Editing a nanobody against a bacterial nucleotidyl transferase domain protein

The target is a bacterial polymerase nucleotidyl transferase domain-containing protein: MNEKELLDRVAKVILETAQPRRIVLFGSRARGESNPDSDFDLLVIMPDGTCTEEIDRQIRRRLIDPHVSYDILVLTESGYHEKSQEGWLFFAEIERDGRILYAA

The starting nanobody is: QVQLQESGGGLVQPGGSLRLSCAASGLTYDYYAMSWYRQAPGKERELVATTYSVIDVTQYADSVKGRFTISRDNAKNTVSLQMNSLKPEDTAVYYCNLELLNLRGDIDYWGQGTQVTVSS

A model of the two together, with the target as the first chain:
């Protein structure tokens, strides 16, 4: 299964599990620096008021593939905004390199 | 620079069908959404349907669900809107929109629009 097909599957699992505002690809695959074994790094931005830990658990339970590694980060809109304002390099890199796959 | 060209508008009776097409040229970025918007006289422009370049997801306004189908051909950078069971309230200018999707800011491109008129 190619990268586009894997992205399509993971996005559909997320959309069937939750009603996110955005799904963002980040990390080496978003930068075009990946190999076939690279993680799929995904940020799922949910509406404020969402229990992000429960959504994360539900998504991870449905993403079972022995050949693909997923790194899922679930935040609310305000939670993402606050973290992007704190100046951490991790979130600055998401802001620079992230690729929006879905937006509601 | 991205340019969008719509086609397929026209005059049709209630219950009829039309197929709109939008071709994008000059596109160099792989992460985008293509949408159809419509604007009736005296009304604000409203979103009708959206599809995405990377994932196979479509979204529709409630007023058109079950009647309209958006589809895309990435090889030709073309999006189509199949409009069935047309009603007089679907009368509007239909605009193709392409939005480059990135976290640093949105850049939109718009077509010139194509008129759809549904009347007896």
């Amino acid at each position: 299964m190619n990268e586009k097909e894997l992205l399509d599957r993971v996005a559909k699992v997320i959309l069937e599990t939750a009603q996110p505002r955005r799904i963002v690809l980040f990390g080496s695959r978003a930068r075009g620096e990946s190999n076939p074994d690279s993680d799929f790094d995904l940020l799922v931005i949910m509406p404020d008021g969402t229990c992000t830990e429960e959504i994360d658990r539900q998504i991870r339970r449905r993403l079972i593939d022995p050949h693909v590694s997923y790194d899922i980060l679930v935040l609310t809109e305000s939670g993402y905004h606050e973290k992007s304002q704190e100046g951490w390099l991790f979130f600055a890199e998401i802001e620079r390199d992230g690729r929006i796959l879905y937006a509601a | 620079q991205v340019q969008l060209q719509e086609s397929g508008g026209g005059l049709v009776q209630p219950g009829g069908s039309l197929r709109l097409s939008c071709a994008a040229s000059g596109l160099t970025y792989d992460y985008y959404a293509m949408s159809w918007y419509r604007q009736a006289p005296g009304k604000e422009r409203e979103l009708v349907a959206t599809t995405y370049s990377v994932i196979d997801v479509t979204q529709y306004a409630d007023s058109v669900k079950g009647r309209f189908t958006i589809s895309r051909d990435n090889a030709k950078n073309t999006v189509s809107l199949q409009m069935n069971s047309l009603k007089p309230e679907d009368t509007a200018v239909y605009y193709c929109n392409l939005e480059l999707l990135n976290l640093r800011g949105d850049i939109d491109y718009w077509g010139q629009g194509t008129q759809v008129t549904v009347s007896s």

The site centres on a target strand running from Arg99 to Ala103. The binder's CDR2 loop meets this strand and a helix bearing Leu7, Asp8, Ala11 and Leu15. CDR1 lies against target Arg99, and CDR3 reaches a pocket lined by target Val24, Ile94, Glu95, Gly98 and Ile100. Numbering is sequential along each chain and follows no antibody scheme.

All structures and outcomes here are computed predictions, not measurements. Each step edits the reference, the best binder so far.

Problem 1. Binder Val57 touches target Leu15 and Tyr102, binder Leu101 touches target Ile100, and binder Leu103 occupies the pocket. What is p.Val57Ile/p.Leu101Met/p.Leu103Val predicted to do to binding?

Solution. It greatly weakens predicted binding, and the start remains the reference. No reliable pose emerges. Valine may be too short for the pocket, but the edits cannot be separated.

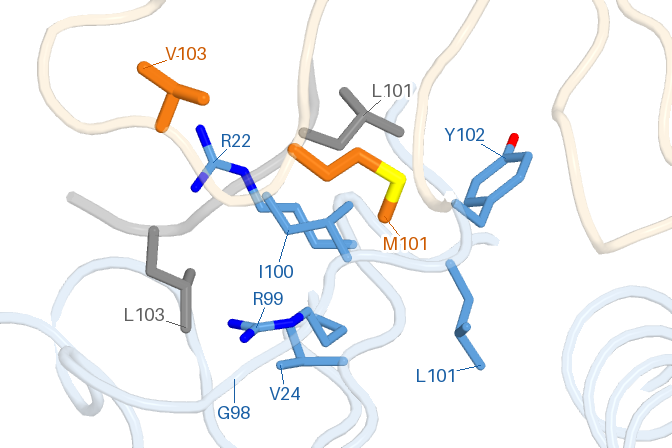
Edits p.Leu103Val/p.Leu101Met are overlaid on the reference pose, with old side chains gray, new ones orange, and target residues, including Val24 and Ile100, blue. Dashes in these pictures mark polar contacts in a single prediction; the discussion ignores those that don't recur across predictions.

Problem 2. Binder Tyr52 rests on target Tyr102 and hydrogen-bonds to the Ala103 backbone. Binder Val54 meets target Leu7 and Leu101. Does p.Tyr52Ser/p.Val54Ser/p.Leu103His, which also changes the pocket's occupant, leave predicted binding intact?

Solution. No, it severely impairs predicted binding and is discarded. The binder cannot be placed with confidence, plausibly because polar replacements strip hydrophobic surface from both loops.

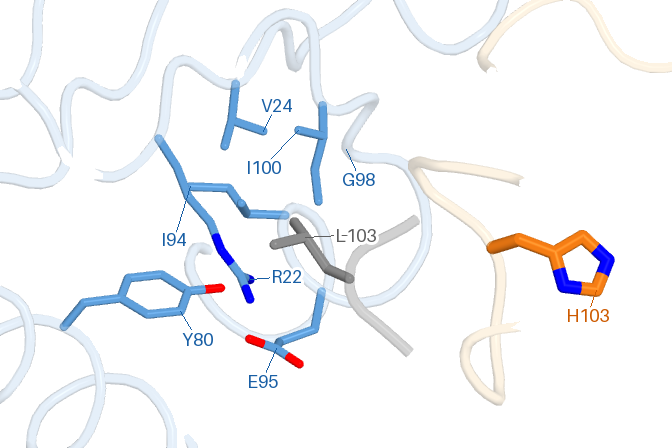
Edit p.Leu103His is overlaid on the reference pose near target Val24, Ile94 and Ile100.

Problem 3. Binder Tyr52 and Gln59 both lie against target Tyr102, and the glutamine hydrogen-bonds to it. How should p.Tyr52Asn/p.Gln59Glu rank in predicted binding?

Solution. Far below the reference, which stays. The pose is uncertain, though losing a ring and a hydrogen-bond donor could loosen the hold on that target tyrosine.

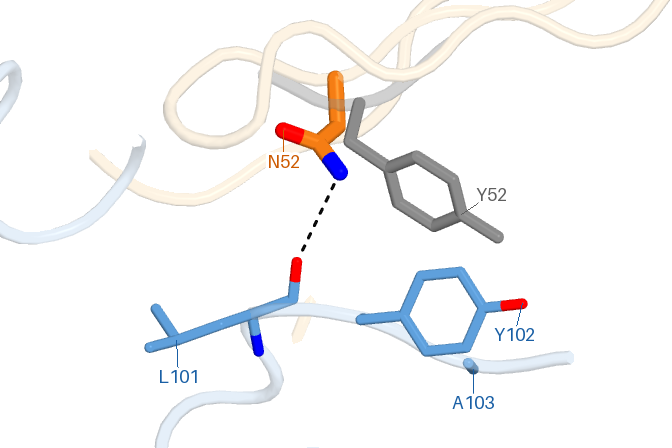
Edit p.Tyr52Asn is shown beside target Tyr102 and Ala103.

Problem 4. Binder Ile55 sits among target Asp8, Ala11, Leu101 and Tyr102. Does p.Ile55Leu leave predicted binding unchanged?

Solution. No, predicted binding goes down, so isoleucine stays. Leucine keeps the other contacts but loses target Asp8. The two side chains are equal in size, suggesting that the position of the branch matters between helix and strand.

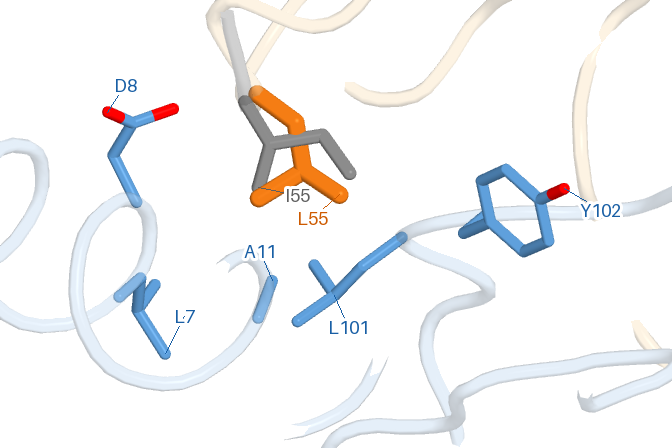
Edit p.Ile55Leu appears among target Asp8, Ala11, Leu101 and Tyr102.

Problem 5. Binder Arg104 leans on target Arg96. After p.Arg104Lys, how well is the nanobody expected to bind?

Solution. Probably about as well as before, so the reference is kept. Lysine only grazes target Glu95, which suggests the old contact contributes little.

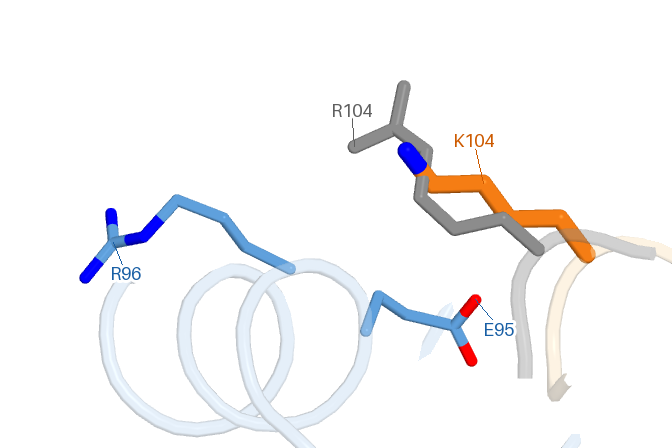
Edit p.Arg104Lys is shown with target Glu95 and Arg96.

Problem 6. Binder Tyr31 covers target Arg99 and Leu101, while binder Val54 and Ile55 bridge helix and strand. What does p.Tyr31His/p.Val54Asn/p.Ile55Val do to modelled binding?

Solution. It weakens modelled binding sharply and is dropped. No dependable pose results. Smaller or more polar side chains may cover target Leu101 poorly.

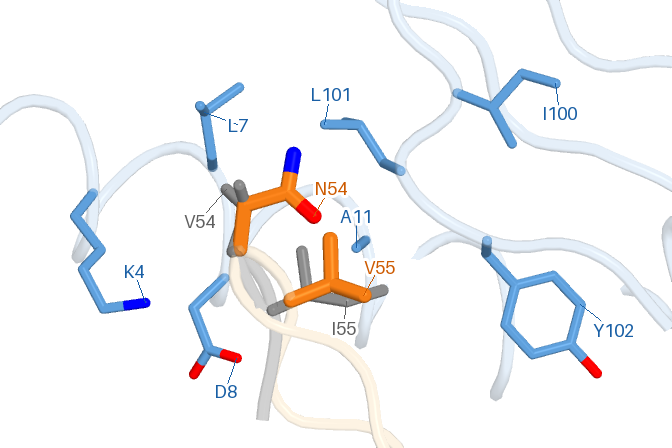
Edits p.Ile55Val/p.Val54Asn are overlaid on the reference pose near target Leu7, Ala11 and Leu101.

Problem 7. Binder Leu103 contacts target Val24, Ile94, Glu95, Gly98 and Ile100. Does p.Leu103Phe leave predicted binding intact?

Solution. Yes, and it improves the prediction, making this variant the reference. Phenylalanine touches the same residues, so its larger, flat ring probably fills this mostly hydrophobic pocket more completely.

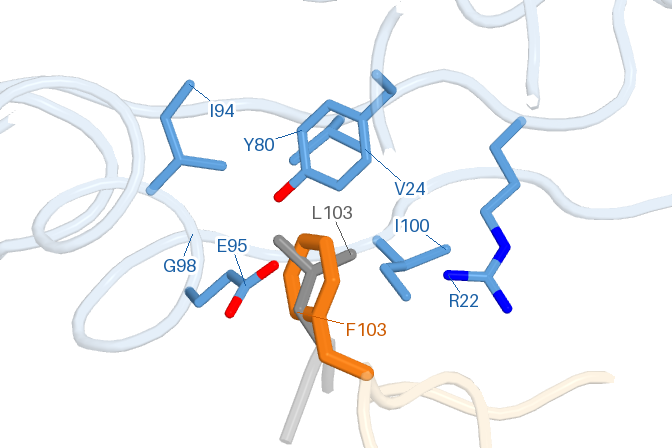
Edit p.Leu103Phe appears among target Val24, Ile94, Glu95 and Ile100.

Problem 8. Binder Tyr31 touches target Arg99 and Leu101. Binder Asp56 hydrogen-bonds through its backbone to target Asp8, bringing like charges together. How should p.Tyr31Phe/p.Asp56Ser rank in predicted binding?

Solution. Far below the reference, so neither edit is kept. The pose changes: binder Phe31 meets target Phe26, Asp71, Ile72, Leu73 and Phe90, while the serine has no stable partner. This says little about serine at the original site.

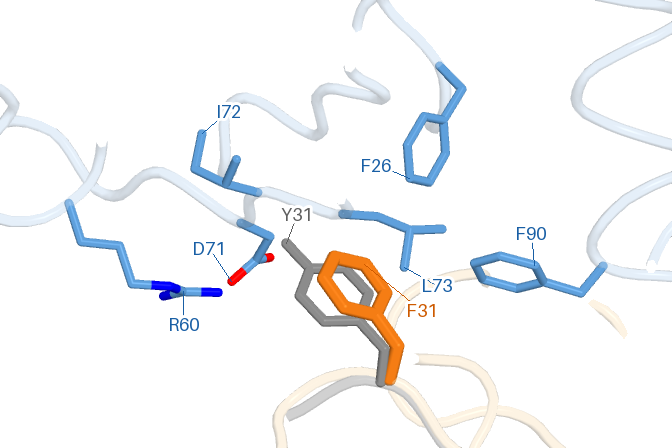
Edit p.Tyr31Phe is shown near target Phe26, Leu73 and Phe90, with the old binder overlaid on the new pose.

Problem 9. Binder Tyr31 still rests on target Arg99 and Leu101. Does p.Tyr31Phe alone leave predicted binding unchanged?

Solution. No, predicted binding falls, and the reference stands. The pose again shifts, taking the ring to target Asp71, Ile72, Leu73 and Phe90. In this background, removing the hydroxyl may favor a competing hydrophobic patch.

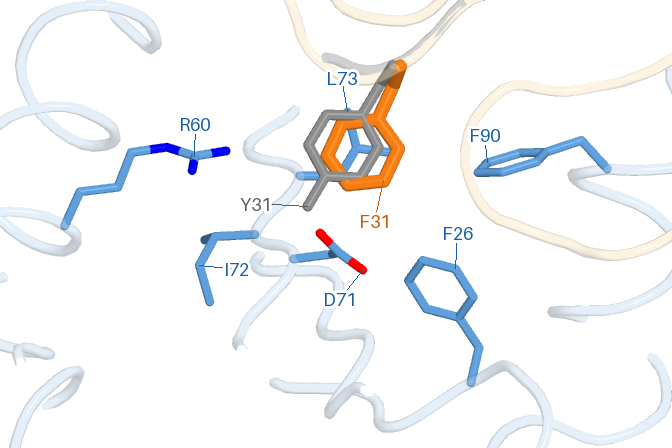
Edit p.Tyr31Phe appears near target Asp71, Ile72 and Phe90, with the old binder overlaid on the new pose.

Problem 10. Binder Tyr52 engages target Tyr102 and Ala103, binder Asp56 adjoins target Asp8, and binder Asn102 brushes target Ile100. After p.Tyr52Phe/p.Asp56Ser/p.Asn102Pro, how well is the nanobody expected to bind?

Solution. Probably much less well, and the edits are dropped. There is no trustworthy pose to inspect. Proline restricts the backbone and might distort CDR3 beside the pocket, but its effect is not isolated.

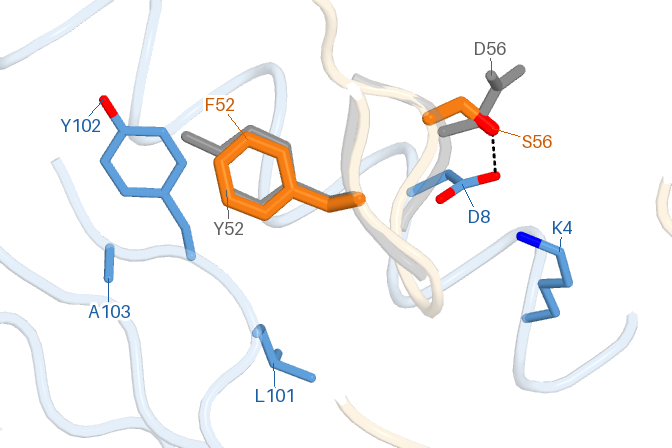
Edits p.Asp56Ser/p.Tyr52Phe are shown with target Asp8, Tyr102 and Ala103.

Problem 11. Binder Tyr52 and Gln59 hold target Tyr102, and binder Asp56 bonds to target Asp8. What does p.Tyr52His/p.Asp56Thr/p.Gln59Asn do to computed binding?

Solution. It greatly weakens computed binding, leaving the reference in place. The placement is unreliable. A smaller ring and a shorter amide may fail to reach their partners.

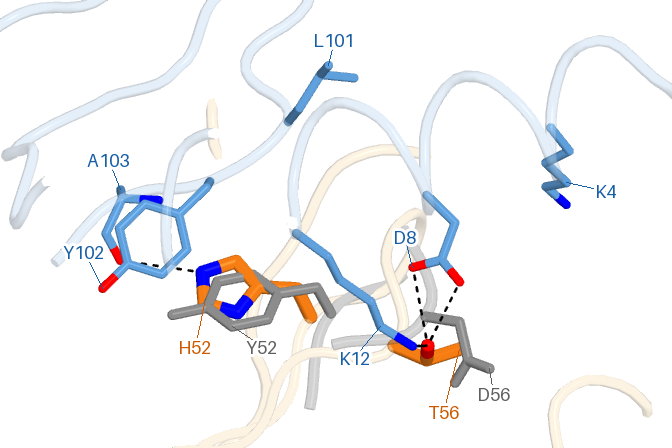
Edits p.Asp56Thr/p.Tyr52His appear with target Asp8, Lys12 and Tyr102.

Problem 12. Binder Tyr31, Gln59 and Asn102 all touch the target strand between Arg99 and Tyr102. Does p.Tyr31Ile/p.Gln59Leu/p.Asn102Asp leave predicted binding intact?

Solution. No, it badly impairs predicted binding and is discarded. In an altered pose, the leucine meets target Glu3, Lys4 and Leu7, the isoleucine skims Glu16, and the aspartate skims Lys12 and Glu16. Losing the ring and the glutamine's hydrogen bond may release the strand.

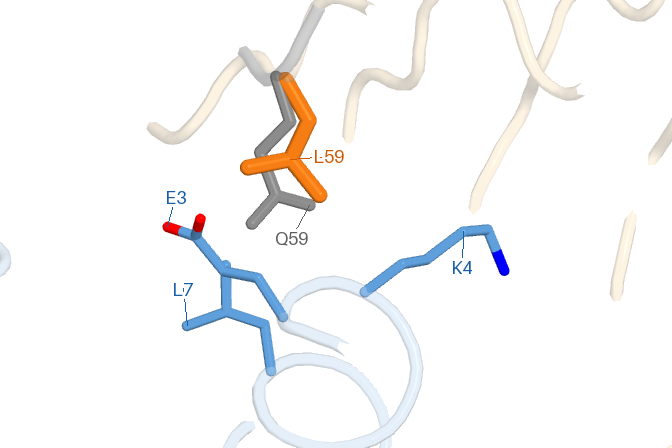
Edit p.Gln59Leu is shown by target Glu3, Lys4 and Leu7, with the old binder overlaid on the new pose.

Problem 13. Binder Tyr31 contacts target Arg99 and Leu101, whereas binder Ala33 has no consistent target partner. How should p.Tyr31Phe/p.Ala33Ser rank in predicted binding?

Solution. Far below the reference, which is retained. No clear pose emerges. The fall exceeds that in step 9, so serine may add an indirect penalty, perhaps through loop shape.

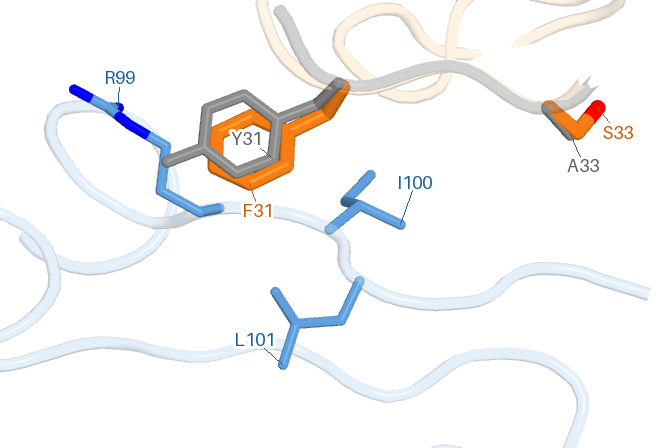
Edits p.Tyr31Phe/p.Ala33Ser are overlaid on the reference pose near target Arg99 and Leu101.

Problem 14. Binder Tyr31 and Tyr52 lie along the target strand, while binder Glu99 makes no lasting target contact. Does p.Tyr31Phe/p.Tyr52Phe/p.Glu99Arg leave predicted binding unchanged?

Solution. No, predicted binding goes up, and all three edits enter the reference. Binder Phe31 keeps target Arg99, binder Phe52 keeps target Tyr102 without the Ala103 hydrogen bond, and the new arginine grazes target Ala104. Binder Leu101 now touches target Ala103, and target Arg22 gains a backbone hydrogen bond with binder Asn102 and a salt bridge with binder Asp106.

The charge reversal may resettle CDR3, though no edit can be credited alone. Since p.Tyr31Phe is harmful by itself, context appears to matter.

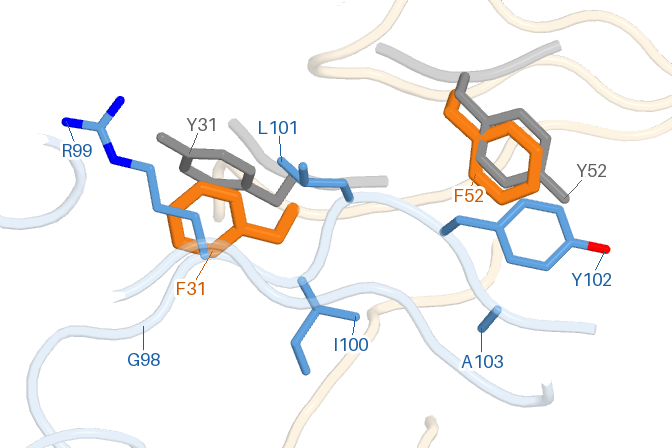
Edits p.Tyr52Phe/p.Tyr31Phe are shown along target Arg99, Leu101 and Tyr102.

Problem 15. Binder Phe52 rests on target Tyr102, and binder Phe103 fills the pocket, now also touching target Tyr80. After p.Phe52Leu/p.Phe103Ile, how well is the nanobody expected to bind?

Solution. Probably far less well, so both rings stay. The pose is unresolved. Both replacements are hydrophobic, suggesting that at least one position also needs aromatic size or shape.

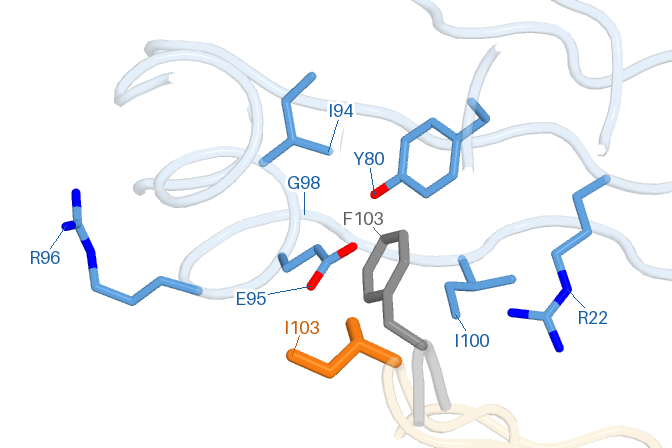
Edit p.Phe103Ile is overlaid on the reference pose near target Tyr80, Ile94 and Ile100.

Problem 16. Binder Arg99 just reaches target Ala104, and binder Phe103 sits in the pocket. What does p.Arg99Lys/p.Phe103Tyr do to modelled binding?

Solution. It weakens modelled binding greatly and is dropped, with no convincing pose. Burying a hydroxyl in the pocket may be costly, although lysine could also undo an indirect contribution from arginine.

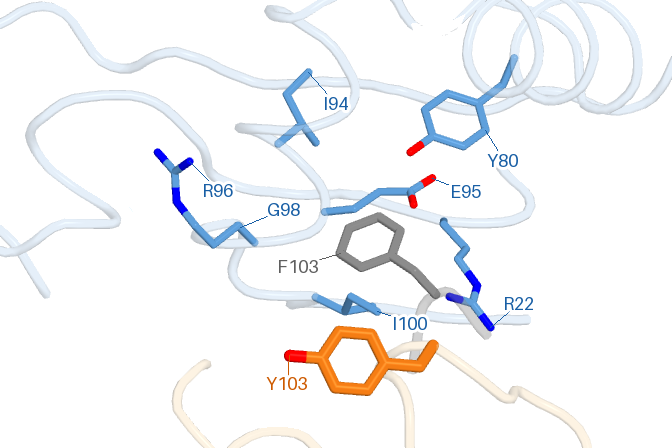
Edit p.Phe103Tyr is overlaid on the reference pose near target Tyr80, Ile94 and Glu95.

Problem 17. Binder Phe31 touches target Arg99, and binder Asp56 remains near the negative charge of target Asp8. Does p.Phe31Leu/p.Asp56Ser leave predicted binding intact?

Solution. Yes, and predicted binding improves, so this becomes the reference. Leucine retains target Arg99, while serine keeps the backbone bond and adds hydrogen bonds to target Lys4 and Asp8. Binder Asp30 gains a salt bridge to target Arg99, and binder Val54 a backbone hydrogen bond to target Lys4. Binder Asn102 loses its bond to target Arg22, and binder Phe103 its contact with target Tyr80.

Trading charge repulsion for hydrogen bonds plausibly helps, but the leucine may share the credit.

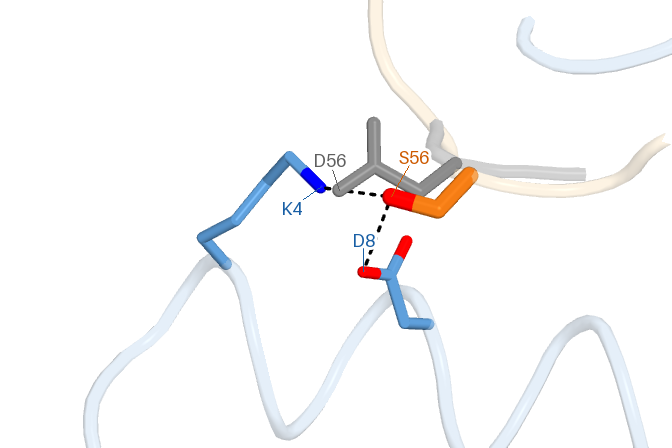
Edit p.Asp56Ser is shown beside target Lys4 and Asp8.

Problem 18. Binder Phe52 and Gln59 engage target Tyr102, and binder Val57 meets target Leu15. How should p.Phe52Ile/p.Val57Met/p.Gln59Val rank in predicted binding?

Solution. Far below the reference, which stays. No secure placement is found. The lost ring and hydrogen bond are possible causes, as is crowding by methionine.

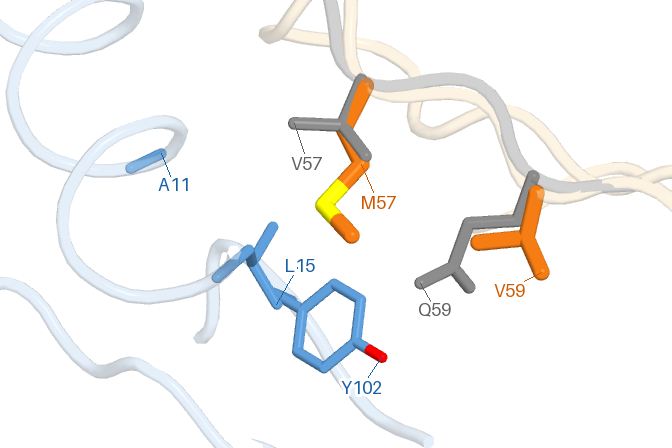
Edits p.Val57Met/p.Gln59Val are overlaid on the reference pose near target Ala11, Leu15 and Tyr102.

Problem 19. Binder Leu31 lies on target Arg99, and binder Asn102 lightly touches target Arg22 and Ile100. Does p.Leu31Phe/p.Asn102Pro leave predicted binding unchanged?

Solution. No, predicted binding drops steeply, and the edits are discarded. Both positions keep their partners. Binder Phe103 gains target Tyr80 and a backbone hydrogen bond to Arg22 but loses Gly98. Binder Arg104 forms a salt bridge with target Glu95, while that of binder Asp30 breaks. These mixed changes do not explain so large a fall, though proline may strain the loop.

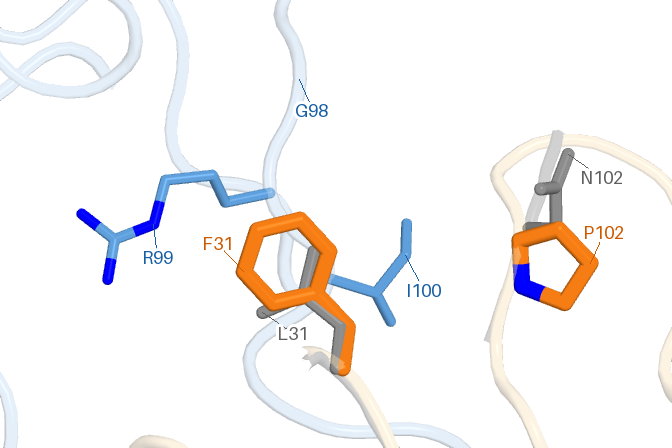
Edits p.Leu31Phe/p.Asn102Pro appear with target Gly98, Arg99 and Ile100.

The best design comes from step 17. It carries p.Tyr31Leu/p.Tyr52Phe/p.Asp56Ser/p.Glu99Arg/p.Leu103Phe, has a confidently modelled interface, and is predicted to bind far better than the start.

Its sequence is: QVQLQESGGGLVQPGGSLRLSCAASGLTYDLYAMSWYRQAPGKERELVATTFSVISVTQYADSVKGRFTISRDNAKNTVSLQMNSLKPEDTAVYYCNLRLLNFRGDIDYWGQGTQVTVSS

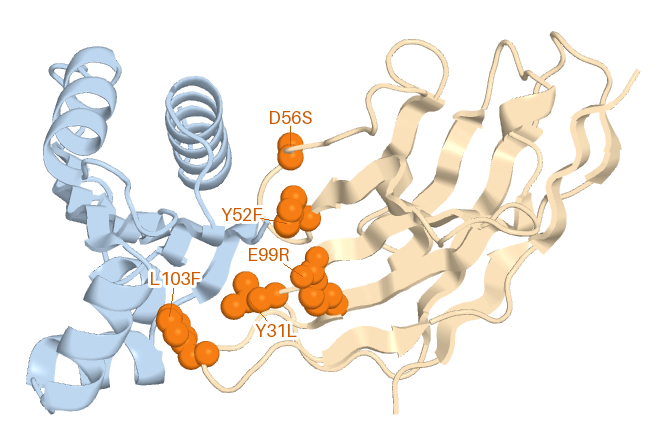
The final complex shows the target in pale blue and the binder in pale orange, with side chains that differ from the start as orange spheres.

The predictions favor a binder that grips both sides of the target strand. In CDR3, they favor phenylalanine at 103 for the hydrophobic pocket, supported by binder Leu101 against target Ile100. In CDR2, they favor a ring such as Phe52 and a hydrogen-bonding Gln59 around target Tyr102, with binder Ile55 between helix and strand and small hydrophobic Val54 and Val57 nearby.

At the edges, the favored design puts neutral Ser56 by target Lys4 and Asp8, binder Leu31 and Asp30 against target Arg99, and binder Asp106 against target Arg22. The gains at binder positions 31, 52, 56 and 99 come only in combinations and may not transfer singly.

The predictions disfavor leucine at binder position 55. On the weaker evidence of combined edits, they also argue against smaller or polar residues at 103, losing the six-membered ring at 52, polar residues at 54, replacing Gln59, and proline at 102.